# Side-chain swaps in a minibinder against CspB

The target is the cold shock-like protein CspB from Gammaproteobacteria: METGTVKWFNNAKGFGFICPEGGGEDIFAHYSTIQMDGYRTLKAGQMVNFDVHQGPKGNHASLIVPLGLDVVLQEAIPQEHAALA

The starting design is a minibinder of 92 residues: SYNEYLNENGEFTPQAQRILRFIARKYPKYGHVARKILLRAAKAGGTLAALARAAEEVIEEELKENPGLSKEILEDVILDIIYLFYYLFSSQ

Structure prediction before any mutation:
Amino acid sequence: METGTVKWFNNAKGFGFICPEGGGEDIFAHYSTIQMDGYRTLKAGQMVNFDVHQGPKGNHASLIVPLGLDVVLQEAIPQEHAALA
Amino acid sequence: SYNEYLNENGEFTPQAQRILRFIARKYPKYGHVARKILLRAAKAGGTLAALARAAEEVIEEELKENPGLSKEILEDVILDIIYLFYYLFSSQ
Repeated sequence: METGTVKWFNNAKGFGFICPEGGGEDIFAHYSTIQMDGYRTLKAGQMVNFDVHQGPKGNHASLIVPLGLDVVLQEAIPQEHAALA
Repeated sequence: SYNEYLNENGEFTPQAQRILRFIARKYPKYGHVARKILLRAAKAGGTLAALARAAEEVIEEELKENPGLSKEILEDVILDIIYLFYYLFSSQ
């Protein structure tokens, strides 16, 4: 299991890339591998834990678990911490 | 040297040609950008990471050399290239 930061993630297409903290090439992330109930998305700058799977097209992230204070606050105190208001 | 983008003679494979035709049709001014991206990615190993890195490098170059191009459209071109490569070639 590795840790990294989401470089970018496009919600419409359902994919993006993770910058691993250990360095190396960016790692492809597909929305189907995000481990959360309901809304499966990532944001640029978000920290994640993940496993790396080597494939013929390069490394793919699997078992992606979002980390960070925003995720915890969203689950515990929804909506009032959104930047919209 | 043989991969998903180039054959042994350095020519684009039929699958790469399908991506290039799709991009040129959908984005008439941007076919040369797609060609540059695929070629650079192929020479860098042809992975999804190589494709994304090649796209970043080519966009920076194209915006500098051709200021009439749209950054927003270039970003859409990249997304379509990565999408096609991931879905068209990974399901086989």

The site centers on the target's β-strands, which expose the aromatic residues W8, F15, F17 and F28 alongside K7, N10, H30 and H60. Target loops add K13, E25, D26, P56, K57 and G58, giving a hydrophobic patch with a charged rim. The binder meets it mainly through helices 3 and 4.

All structures and changes in binding described here come from computation, not experiment. Each mutant is built on and compared with the reference, the best design so far, and its swaps carry forward only if it becomes the new reference.

## L39→K/Y87→R

What happens when positive charges replace binder L39, which has no steady target contact in helix 2, and Y87, which hydrogen-bonds from helix 4 to target H30?

The pair is predicted to be neutral, and the starting design remains the reference. Neither new residue holds a contact, and binder K26 now sits near the like charge of target K13. The bond to H30 appears dispensable in this setting.

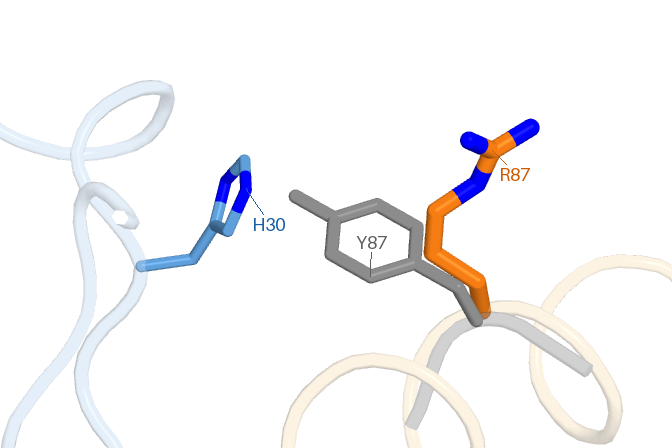
Y87→R beside target H30, with the old side chain in gray, the new one in orange and the target in blue. Only one of the repeated predictions is pictured each time, with dashes for its possible hydrogen bonds; a bond that most other predictions lack is treated as absent in the text.

## E56→Q/S90→F

Binder E56 in helix 3 forms a salt bridge with target K7, while loop residue S90 only grazes target K57. How does swapping both turn out?

This mutant underperforms in silico. It has no reliably modelled pose, so its contacts cannot be read. Losing the charge that pairs with K7 is a plausible cause, but the bulky phenylalanine could also contribute.

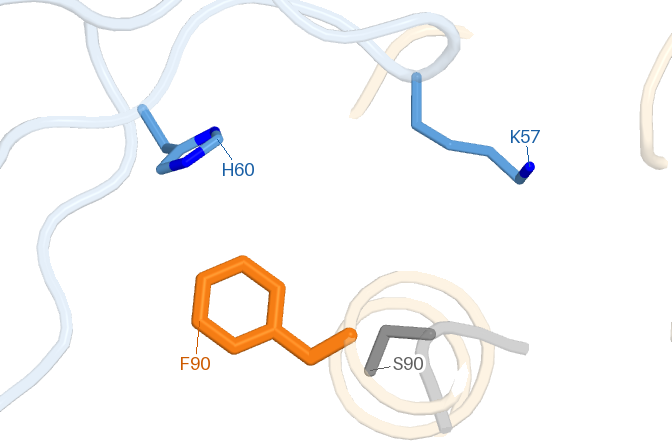
S90→F with target K57 and H60.

## I82→V

Does one carbon matter at binder I82, which rests against target W8 and F15 from helix 4?

The swap is predicted to weaken binding, and the binder's placement becomes uncertain. Valine keeps the branched, hydrophobic character but may be too short to fill the space against the two rings.

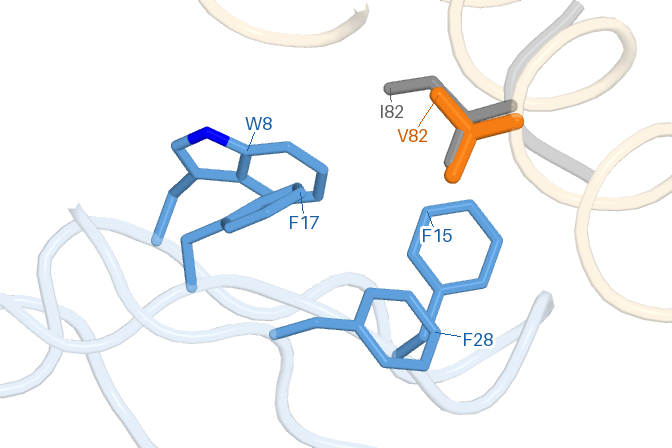
I82→V with target W8, F15, F17 and F28.

## Y83→E/L88→G

Binder Y83 in helix 4 lies against target F15, and loop residue L88 has no lasting target contact. What do glutamate and glycine do here?

They are computed to be strongly favorable, and the mutant becomes the reference. E83 still touches F15 and adds packing and a salt bridge with target K13. Elsewhere, binder E4 gains a salt bridge to target K57, while binder F89 loses its hold on that lysine. Charge pairing with K13 is a likely contributor, though neither swap is tested alone.

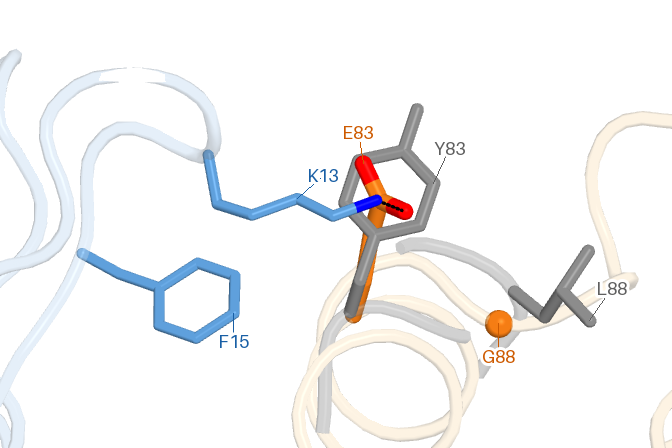
Y83→E/L88→G with target K13 and F15.

## D80→K

What follows from reversing the charge of binder D80, a helix 4 residue salt-bridged to target K13?

The reversal is predicted to be deleterious. K80 places a positive charge close to K13, which probably turns an attraction into a repulsion.

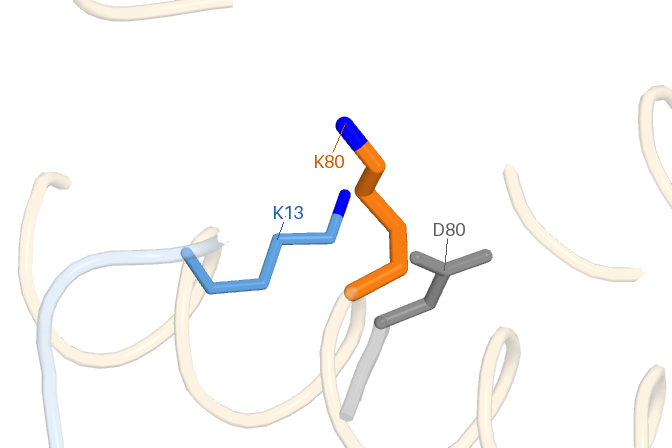
D80→K beside target K13.

## T47→W/E56→V

In the reference, binder loop residue T47 hydrogen-bonds to target E25 and touches target K57 and G58, while binder E56 pairs with target K7. How do hydrophobic replacements fare?

They underperform by a wide margin in silico. W47 keeps the packing but not the hydrogen bond, and V56 gives up K7, merely brushing target L84. Binder E4 also loses its bridge to K57. The missing polar interactions probably matter, but each swap's share is unknown.

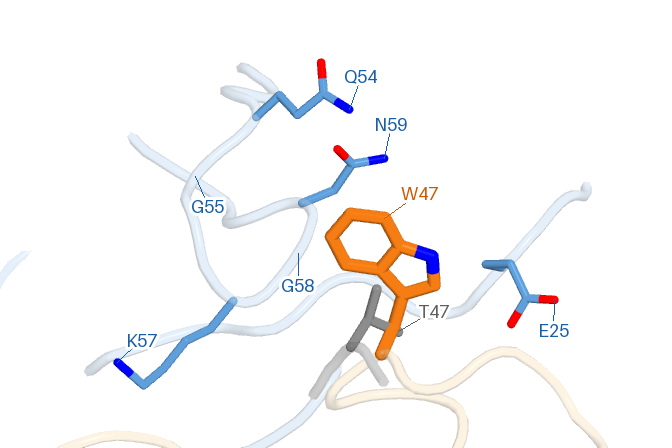
T47→W among target E25, Q54, G55, K57, G58 and N59.

## L79→F

Binder L79 in helix 4 nestles among target W8, N10, K13 and F15. What does an aromatic ring do in its place?

Phenylalanine is computed to be unfavorable. It retains W8, N10 and K13 but loses F15, suggesting that a flat, larger side chain fits this spot less well than leucine, even with aromatic neighbors.

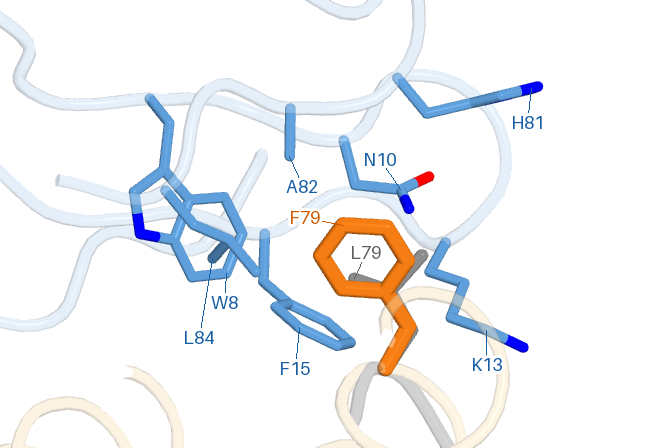
L79→F with target W8, N10, K13, F15, H81, A82 and L84.

## A49→N/L79→T

Binder A49 in helix 3 touches target E25, and binder L79 meets target W8, N10, K13 and F15. What if both become polar?

The combination is predicted to weaken binding greatly. N49 stays against E25 and adds a hydrogen bond to the backbone of target D26, but T79 reaches only W8 and K13. Binder L48 also loses contact with target F17. Reduced cover of the aromatic patch seems to outweigh the new bond, although the two swaps cannot be separated.

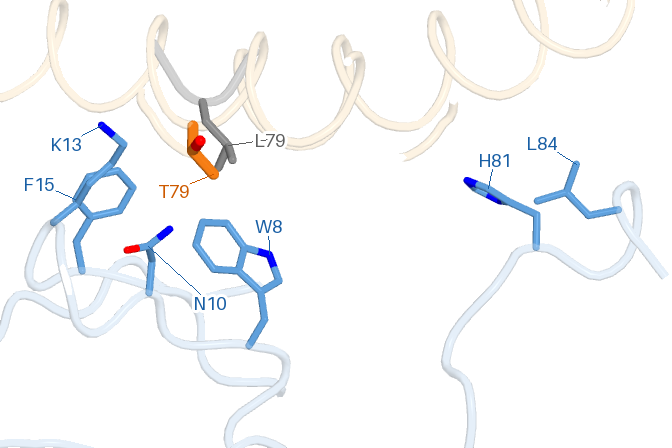
L79→T with target W8, N10, K13, F15, H81 and L84.

## I78→K

Binder I78 in helix 4 makes only glancing contact with target L84. How does lysine compare?

Lysine outperforms it in silico, and this mutant becomes the reference. K78 just skims target W8, and the bridge from binder E4 to target K57 disappears. These contacts do not explain the gain, though lysine may suit a partly exposed position better than a hydrophobic residue does.

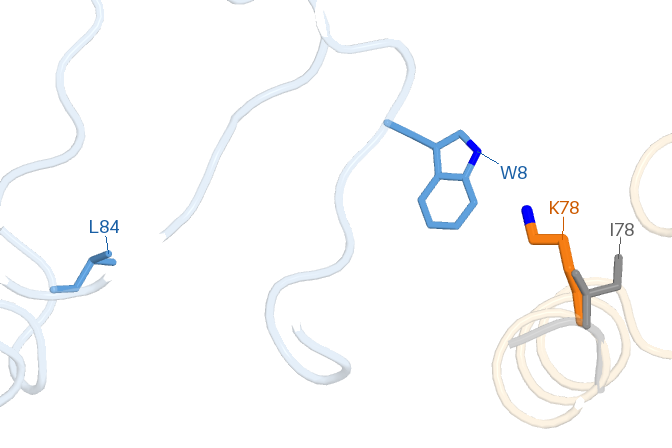
I78→K with target W8 and L84.

## L79→M

How does flexible methionine perform in place of binder L79, against target W8, N10, K13 and F15?

The swap is predicted to be deleterious. M79 touches the same residues, so the contacts alone offer no reason. Taken with the phenylalanine and threonine mutants, the result suggests that leucine's particular size and branched shape matter.

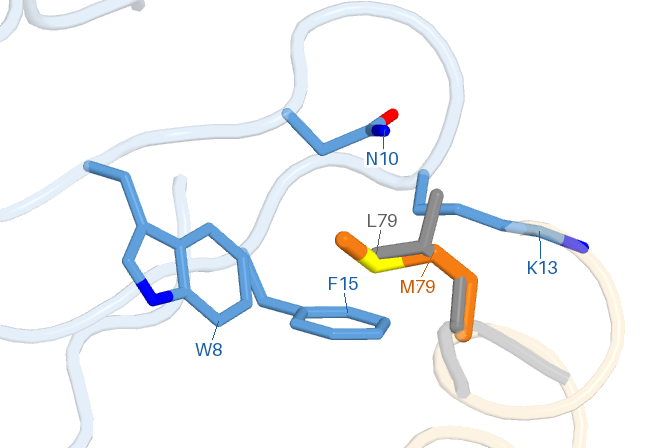
L79→M with target W8, N10, K13 and F15.

## D80→E

What is the effect of lengthening binder D80, the salt-bridge partner of target K13, while keeping its charge?

The change is predicted to be neutral and is not kept. E80 preserves the bridge, although binder F85 slips off target K57. Set beside the lysine mutant, this implies that charge matters more than length at position 80.

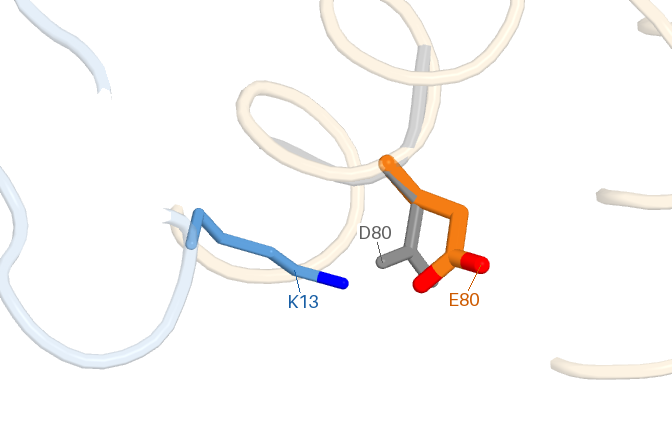
D80→E beside target K13.

## E4→L/Q15→L

Binder loop residue E4 now only brushes target K57, and binder Q15 in helix 1 has no consistent target contact. What comes of making both leucine?

Computed binding is essentially unchanged, so the reference stands. L4 settles against K57, while L15 finds no steady partner. Either the added packing is worth little here, or the second swap offsets it.

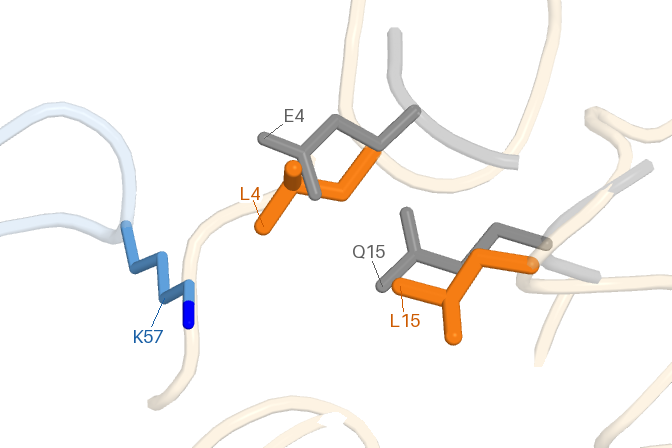
E4→L/Q15→L with target K57.

## D76→Q/F85→Y

In binder helix 4, D76 has no stable target contact and F85 leans on target K57. Does removing a charge and adding a hydroxyl make a difference?

The mutant performs about level with the reference in silico and is set aside. Q76 remains unengaged, while Y85 keeps the packing and shows a backbone hydrogen bond to K57. Either aromatic ring seems acceptable beside this lysine.

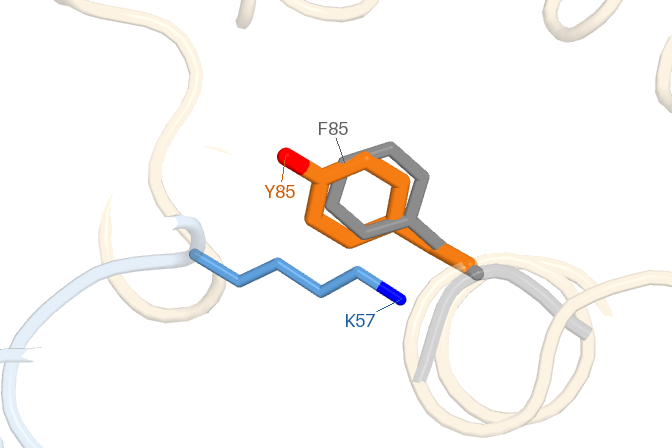
F85→Y beside target K57.

## I82→E/Y86→E

From binder helix 4, I82 covers target W8 and F15, and Y86 covers target F28 and H30. What happens when both become glutamate?

The result is computed to be highly unfavorable. E82 keeps only F15. E86 touches target F28 and H60 and makes hydrogen bonds to H60 and, through backbone, to target K57, while binder L48 loses its packing against K57. The cost of putting charges on the aromatic patch probably exceeds what those bonds return.

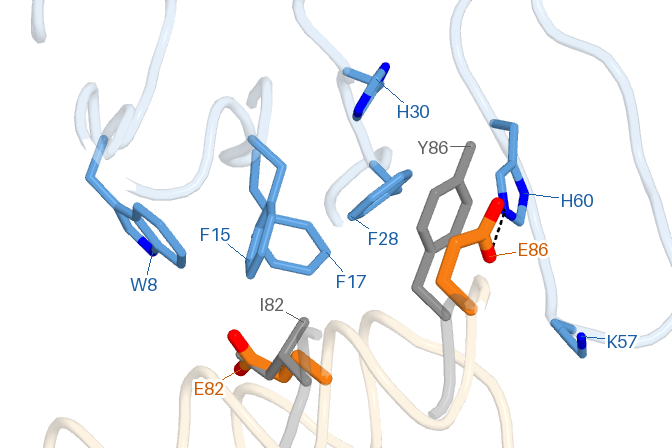
I82→E/Y86→E with target W8, F15, F17, F28, H30, K57 and H60.

## F85→D/Y86→N

Binder F85 lies along target K57, and binder Y86 sits on target F28 and H30. How do small polar residues compare with these rings?

Together they are predicted to weaken binding. D85 makes a salt bridge and a backbone hydrogen bond with K57, and binder E4 also pairs with that lysine, but N86 scarcely reaches F28 and K57. Lost aromatic packing is the likely cost, though it cannot be assigned to one position.

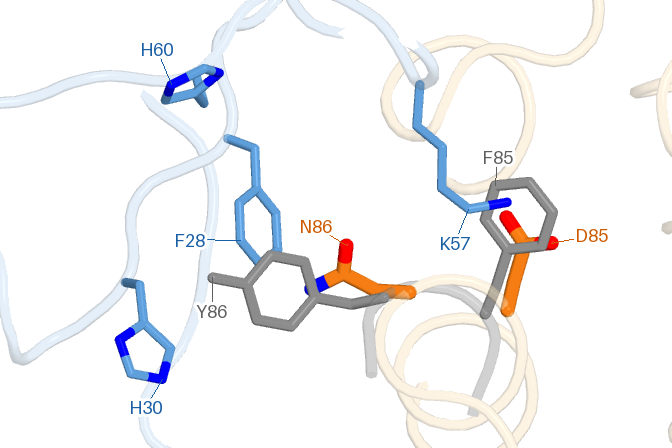
F85→D/Y86→N with target F28, H30, K57 and H60.

## L48→F

Binder L48 in helix 3 contacts target F17, F28, K57 and H60, and its main chain hydrogen-bonds to that of K57. What does a larger hydrophobic residue do?

It underperforms in silico. F48 keeps the hydrogen bond and the packing with F17, F28 and K57, but loses H60. As at binder position 79, the ring may match the available space less well than leucine.

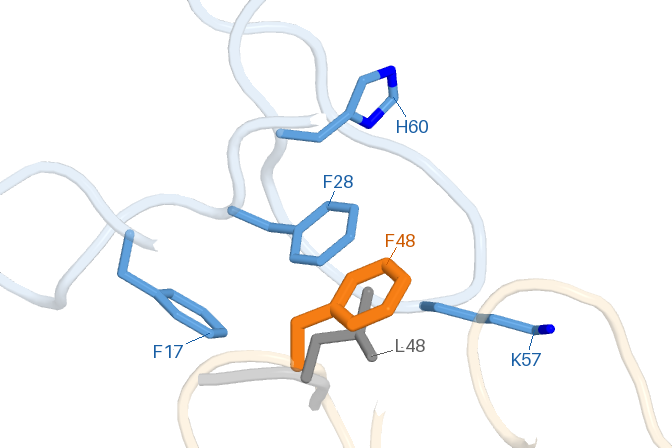
L48→F with target F17, F28, K57 and H60.

## E4→L/Y5→L

In the binder's N-terminal loop, E4 lightly touches target K57 and Y5 has no steady target contact. How do two leucines fare here?

The pair is predicted to be beneficial and enters the reference. L4 lies against target P56 and K57, while L5 has no regular partner. Hydrophobic contact with the proline may help, but E4→L gives no net gain alongside Q15→L, so it cannot take the credit alone. Y5→L may alter how the loop sits.

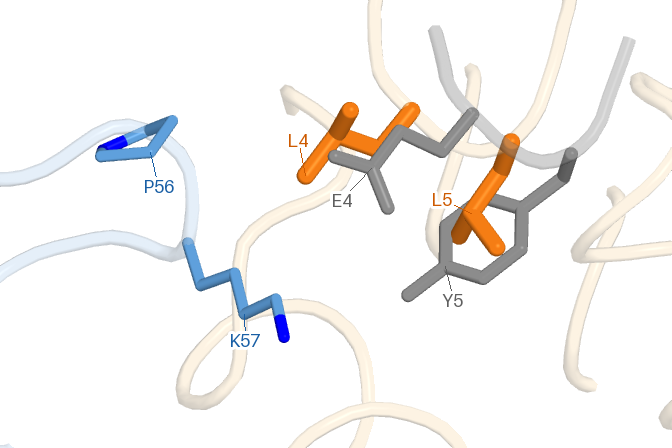
E4→L/Y5→L with target P56 and K57.

## I59→A

Binder I59 in helix 3 makes no persistent contact with the target. Does trimming it to alanine matter?

The swap is predicted to be neutral, and the reference keeps isoleucine. A59 likewise has no steady contact, consistent with a position that contributes little to the interface.

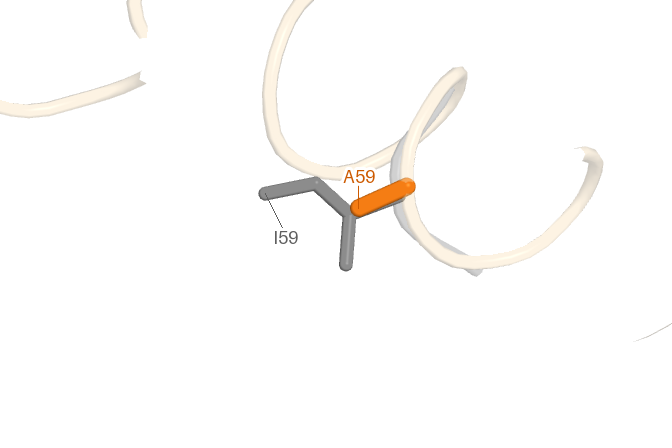
I59→A, with no target residue near enough to draw.

## The resulting design and what CspB favors

The best design overall carries E4→L/Y5→L/I78→K/Y83→E/L88→G. It far outperforms the starting design in silico, and its interface is modelled with confidence.

Its sequence is: SYNLLLNENGEFTPQAQRILRFIARKYPKYGHVARKILLRAAKAGGTLAALARAAEEVIEEELKENPGLSKEILEDVKLDIIELFYYGFSSQ

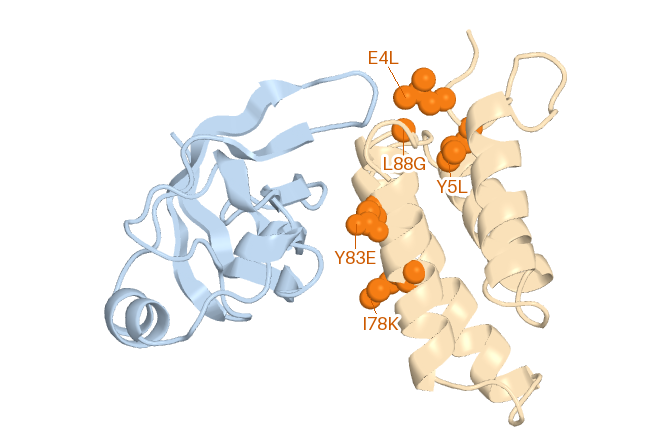
The whole final complex, with the target in pale blue, the binder in pale orange and side chains that differ from the start as orange spheres.

The predictions favor closely fitted hydrophobic cover for the target's aromatic patch. Binder L48 and A52 lie on target F17, binder L79 and I82 on target W8 and F15, and binder L48 and Y86 on target F28 and H60. Among the residues tried, leucine is preferred at 48 and 79 and isoleucine at 82. The case for an aromatic residue at 86 rests on paired swaps.

At the rim, they favor acids facing the target's lysines: binder E56 for K7, and aspartate or glutamate at 80 together with E83 for K13. The evidence at 56 and 83 again comes from paired swaps. The target loop from P56 to G58 is met by packing from binder L4, T47 and an aromatic residue at 85, along with backbone hydrogen bonds to K57.

The predictions argue against a positive charge at binder position 80, against resizing or reshaping the core aliphatic residues, and against trading cover of the aromatic patch for polar or charged groups, even when the trade adds hydrogen bonds or salt bridges.